Side-chain swaps in a minibinder against a CopG family regulator

The target was a bacterial CopG family transcriptional regulator.

Target sequence: MAKKVTISIPDMLHEKLETWRESFNLSKMFQDAVVEAIQRKEEFQKRIREDLDLGQIIERLRSEKMQSETNSLEAGKNDGIRWAKTAHYDDLQYALHWSDLENAAKDSILGHYFTTNASLSRLLQSNTYCDPKYALSYLNGWKQGVEQFWEEIREKL

Starting binder sequence: SSLNQDLSGMSKAELEKRMRLSRMMRLLILANAQELGEDQTPEAKAKVQMFENVMARTSAELAAH

The two are predicted to dock like this:
């Protein structure tokens, strides 16, 4: 037994349909469109069920994000140690007490280093997502590297 | 991306942190581009503009709090 479906359409579309009514089998066209829409939805659901668990996908992406932040932290740490090895004593002491990471580019003492540093420039250029966490991780690492160098040498001064 | 994140559920503190981080990125990108002589390139301007847009959206949301 067939069921009837009633739909509401804009007056302008109704007028156009009446112009071409004898050229269309509206019942068949509607049924074909609905079947196609249902098949698309079922195919999408099948692909999702056949893929790895969504939770596994989310965990992989979280791990990859954490890895990228860790890589930025380590790059910063290496650069901070390298800078500290050649820094004048007064600049080293300034950097040890410096904590305004968000204004690194404008810092009167350190700003030139951060705006000309090849590693940071490469990070900013290669980060197509422009996520500020990577730059912040680099700067945190840099500060940690300077502190690590100082802790290794301060007792020998 | 975090640049297009829905802000309506964020606390004032989270929005203030987002503002500070966005400002940091804008400053770093601009200063780095200026030192390299690349600040007038479409690529540099687009990156700066992205964070200016984030700052504007975040500021508007803070004003609504």

All structures here were modelled, so every effect on binding should be read as a prediction, not a measurement.

The first candidate, R20H in the binder's first helix, ranked lower than the starting design. R20 had formed a salt bridge with target E102, whereas the histidine variant could not be placed reliably. Histidine is shorter than arginine and mostly uncharged, so loss of the charge pair was a likely cause. The start remained the parent sequence, the best design so far and the basis for the next swap.

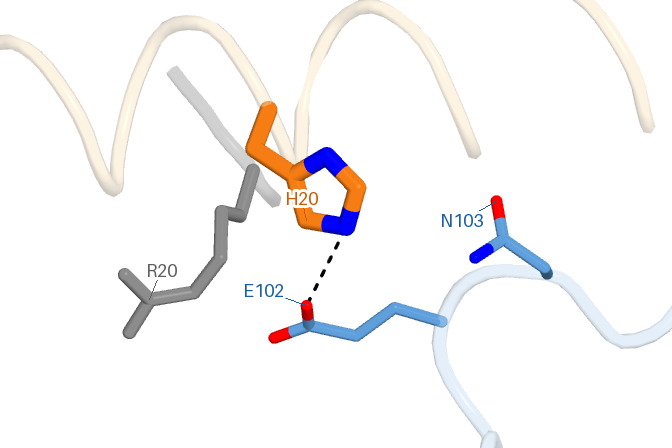
R20H beside target E102 and N103, with the old side chain in gray, the new one in orange and target residues in blue. Dashes in these pictures mark polar contacts in a single prediction; the text follows the consensus of the predictions, so the two can differ.

L28I, in the same helix, was computed to be unfavorable. L28 had rested against target A105 and L124, and with isoleucine the binding geometry became uncertain. The two side chains are equal in size, but isoleucine branches closer to the backbone, which suggested that shape mattered at this hydrophobic patch. L28 stayed.

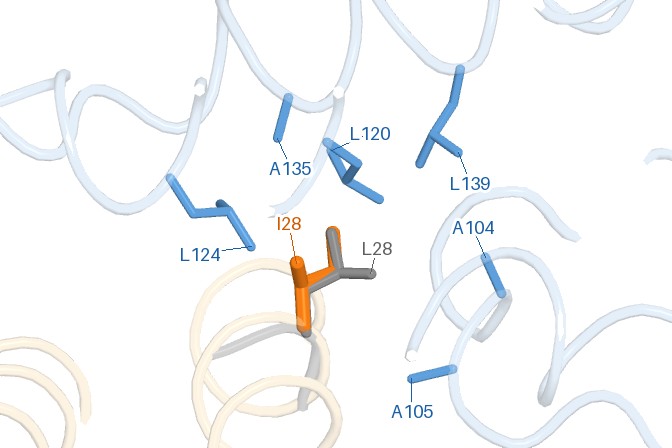
L28I laid onto the earlier design's pose, near target A105, L120, L124 and A135.

With L36K, toward the end of the first helix, the candidate was predicted to bind far better. Leucine had only grazed target S121 and Q125, while lysine made a hydrogen bond to that serine. A polar side chain plausibly suited these polar neighbors better than a greasy one. Binder L27 lost its packing against target K106, but the candidate became the parent sequence.

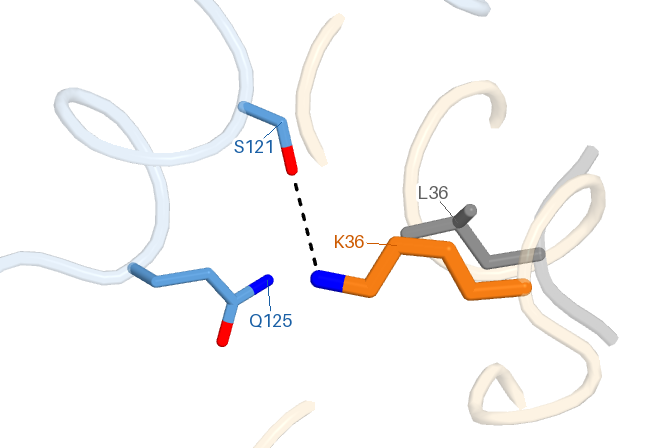
L36K with target S121 and Q125.

The modelled interaction got far weaker with L28V. Leucine's contacts with target A105 and L124 gave way to a complex with no dependable arrangement. Valine branches early, like isoleucine, and is smaller still, so both results pointed to a need for leucine's shape and reach. The swap was dropped.

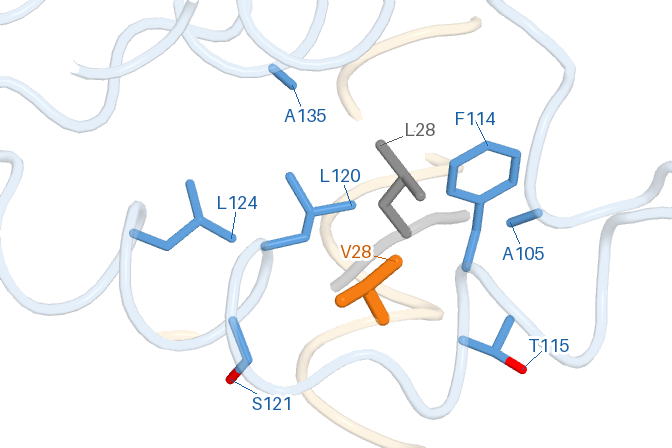
L28V among target residues including A105, F114, L120 and L124.

L21V, earlier in the first helix, ranked far lower than the parent sequence. L21 had lain against target E102 and P132, and the valine variant had no trustworthy placement. The shorter side chain may have failed to reach that surface, and valine is also less suited to a helix. L21 was retained.

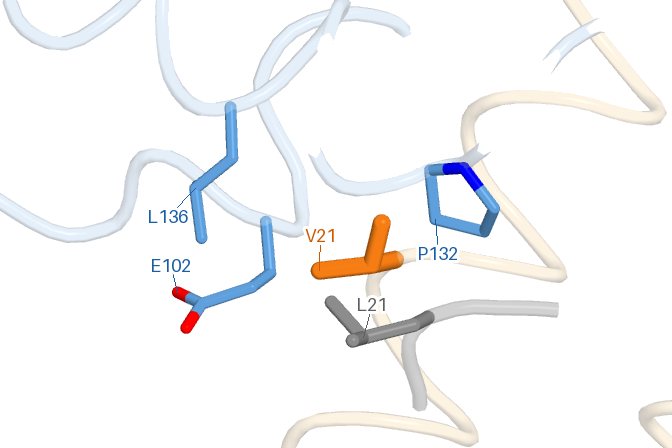
L21V near target E102, P132 and L136.

S2A, in the binder's N-terminal loop, was computed to be strongly unfavorable and was set aside. Serine had just brushed target D131, and alanine made no consistent contact. So small a change in contacts did not explain so large a drop.

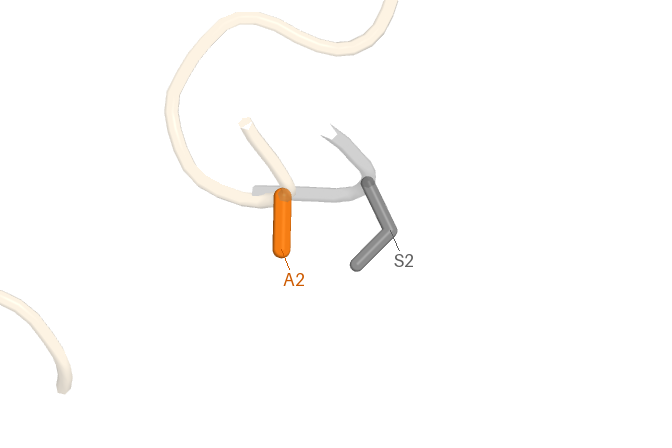
S2A with the old binder laid onto the new pose and no target residue close enough to draw.

The candidate carrying L27D in the first helix was predicted to bind better. L27 had been only loosely in touch with target A105 and K106, whereas aspartate settled against that lysine and formed a salt bridge with it. The gain probably came from trading an underused hydrophobic group for a complementary charge. Although binder F51 lost contact with target P132, D27 joined K36 in the parent sequence.

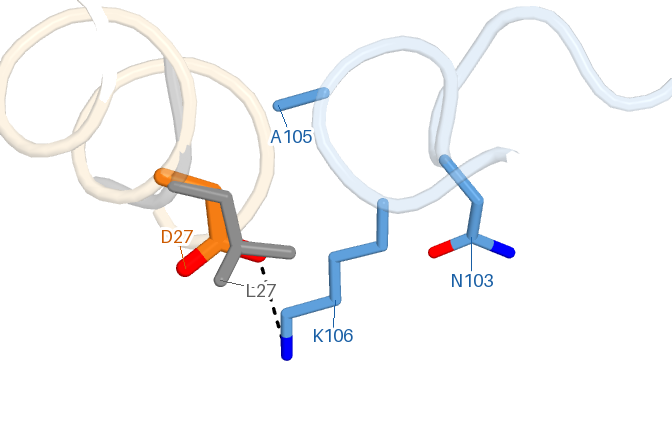
L27D with target N103, A105 and K106.

N32Q left the ranking about where it was. In the first helix, N32 had hydrogen-bonded to the target's T115 backbone and to S121, while lying against S121 and L124. The longer glutamine bonded to the backbone of target F114 and leaned on T115 and S121. One set of amide contacts apparently substituted for another, and N32 was kept.

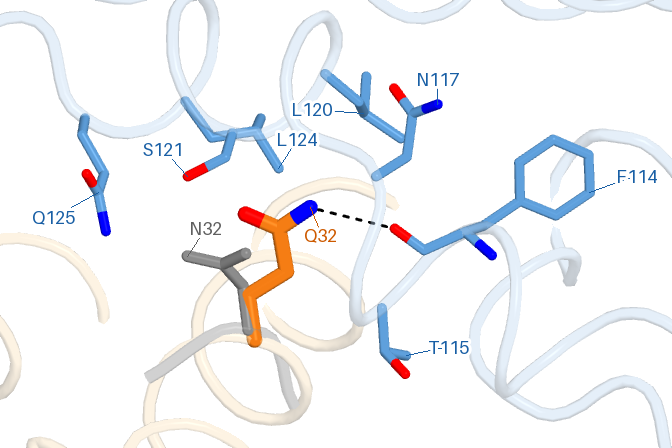
N32Q among target residues including F114, T115, S121 and L124.

For M24F, also in the first helix, predicted binding was essentially unchanged. Methionine had contacted target E102, and phenylalanine additionally reached target A135, L136 and L139. Meanwhile, binder N32 lost its hydrogen bond to target S121, which may have offset the added hydrophobic packing. The parent sequence kept M24.

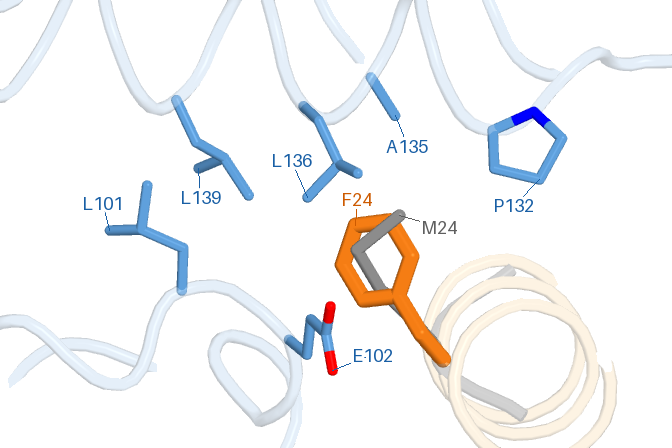
M24F facing target E102, A135, L136 and L139.

E35A was computed to be roughly neutral. Late in the first helix, glutamate had rested on target T116, while alanine only skimmed that residue and target T115. The glutamate contact therefore seemed to contribute little. The swap was not carried forward.

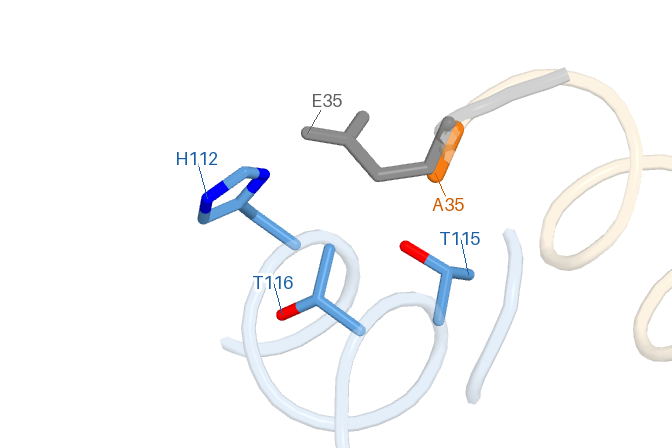
E35A with target H112, T115 and T116.

In the second helix, T58I ranked about level with the parent sequence. Neither side chain engaged the target steadily, consistent with a position outside the interface. Binder K47 stopped packing against target Q125 at no evident cost, and T58 stayed.

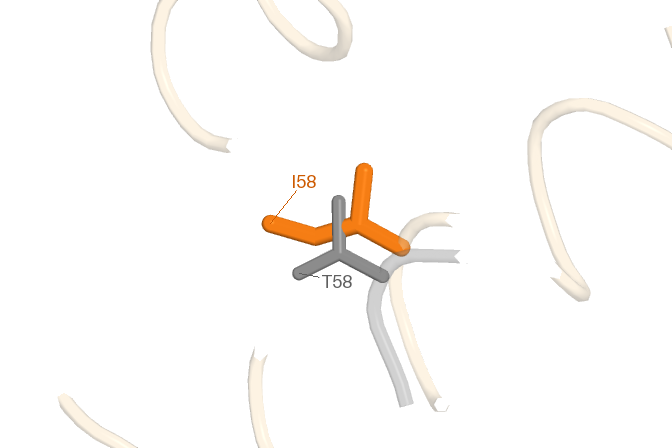
T58I, with no target residue near enough to be shown.

The M24K candidate was predicted to bind far worse and was discarded. Methionine had lain against target E102, but the lysine variant could not be positioned with confidence. A nearby glutamate might seem to invite a positive charge, yet phenylalanine at this position had reached a hydrophobic patch including target L136 and L139. Burying a charge there was a plausible penalty that neither methionine nor phenylalanine would pay.

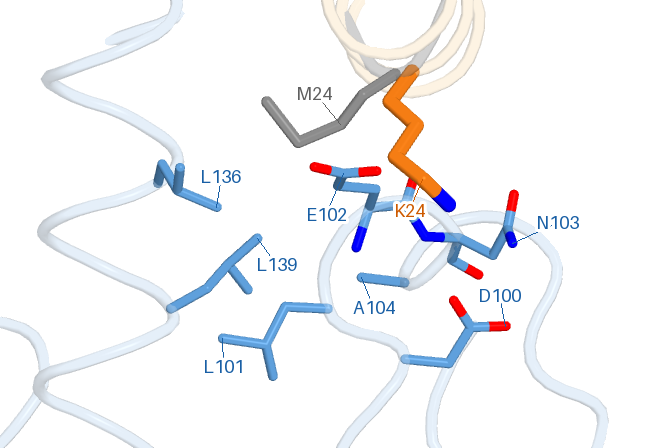
M24K laid onto the earlier design's pose, near target L101, E102, L136 and L139.

S2L made little difference to the modelled interaction. In this parent sequence the loop serine lightly touched target Y129, and leucine found no lasting partner. Elsewhere, binder M24 gained contact with target L136, and binder M25 traded target C130 for L124. The contacts did not reveal why leucine was tolerated when alanine was not. The swap was not kept.

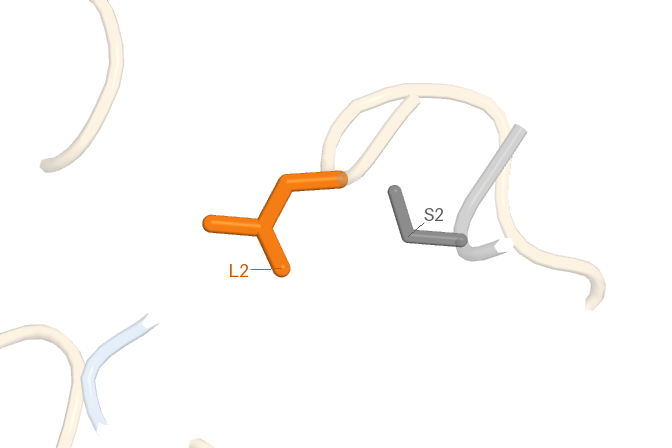
S2L with the old binder laid onto the new pose and no target residue within drawing range.

M25Y, in the first helix, ranked lower. Methionine had nestled against target C130, P132 and A135. Tyrosine kept these partners, added target L124 and hydrogen-bonded to the backbone of target L123. Binder L21 and M24 also gained target L136, and binder F51 regained target P132. These richer contacts did not account for the decline, though a rigid, bulky ring may have been harder to accommodate than flexible methionine. M25 remained.

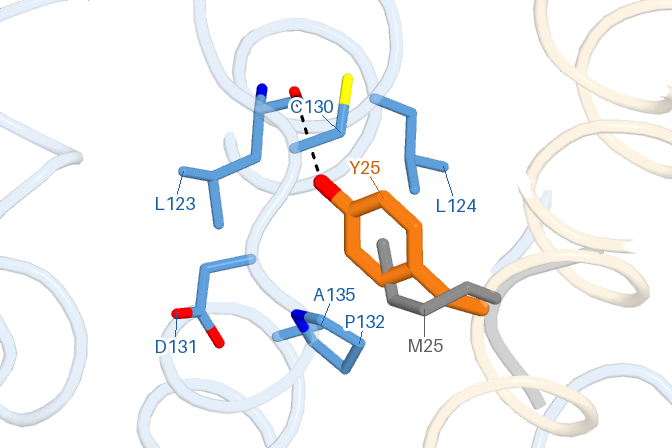
M25Y among target L123, L124, C130, P132 and A135.

With K36S, the candidate was predicted to bind about as well as the parent sequence. Lysine's hydrogen bond to target S121 disappeared, and serine only grazed target Q125. Binder N32 gained a hydrogen bond to that glutamine, and binder M24 reached target L136. These contacts may have compensated, or the earlier benefit of L36K may have come mostly from replacing leucine with something polar. K36 was retained.

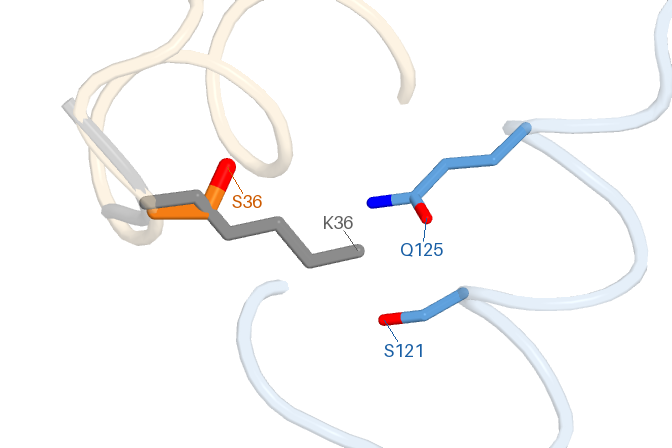
K36S beside target S121 and Q125.

E35Q had no appreciable effect on the ranking. Glutamine preserved the contact with target T116 and added target T115. Together with the alanine result, this suggested that neither charge nor length mattered much at binder position 35. The parent sequence was left as it was.

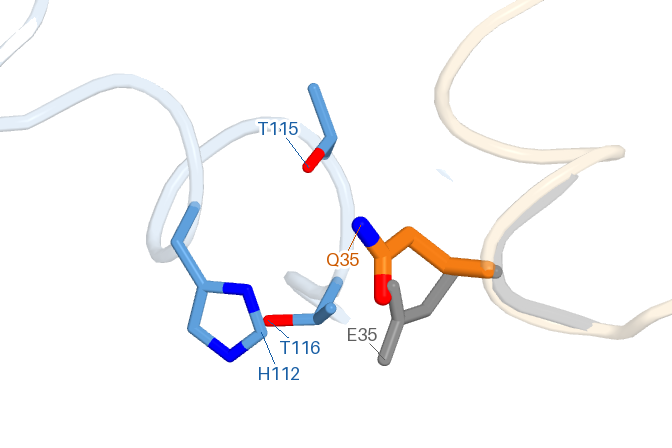
E35Q near target H112, T115 and T116.

With S2W, the modelled interaction got stronger. Where serine had only skimmed target Y129, tryptophan lay against target D131 and P132, and neighboring binder L3 gained contact with target C130. Binder M25 lost its contacts with target C130 and A135. The broad indole ring probably gave the binder's loop a hold on the target that alanine and leucine had not provided. This candidate became the parent sequence.

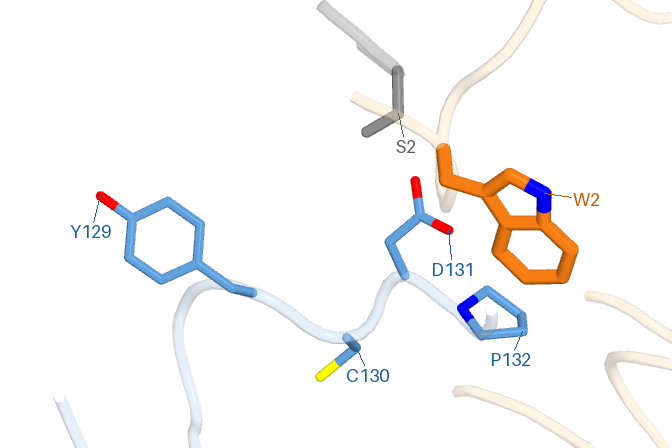
S2W with target Y129, C130, D131 and P132.

The best design overall combined S2W, L27D and L36K. It ranked far higher than the start, and its interface was predicted with confidence.

Final binder sequence: SWLNQDLSGMSKAELEKRMRLSRMMRDLILANAQEKGEDQTPEAKAKVQMFENVMARTSAELAAH

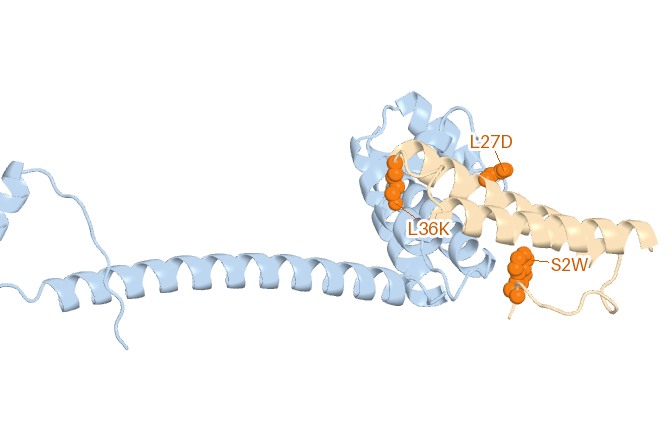
The whole final complex, with the target in pale blue, the binder in pale orange and side chains that differ from the start as orange spheres.

Against this target, the predictions favored a first helix with a closely fitted hydrophobic face. Binder L21 and M24 covered target E102, P132 and L136, while binder M25, L28 and I29 gathered around target L124. Leucine was preferred at positions 21 and 28, methionine over tyrosine at 25, and either methionine or phenylalanine at 24. From the second helix, K47 hydrogen-bonded to the target backbone at L124 through S126, and binder M50 and F51 met target C130, though these positions were never varied.

Around that face, the predictions favored complementary charges, with binder R20 opposite target E102 and binder D27 opposite target K106. They also favored a polar residue at binder position 36 and tryptophan at position 2, accepted either amide at 32, and were indifferent to the swaps tried at 35 and 58. The choices to avoid, by the same predictions, were early-branching side chains at 21 and 28, histidine at 20, lysine at 24, tyrosine at 25, leucine at 36 and alanine at 2.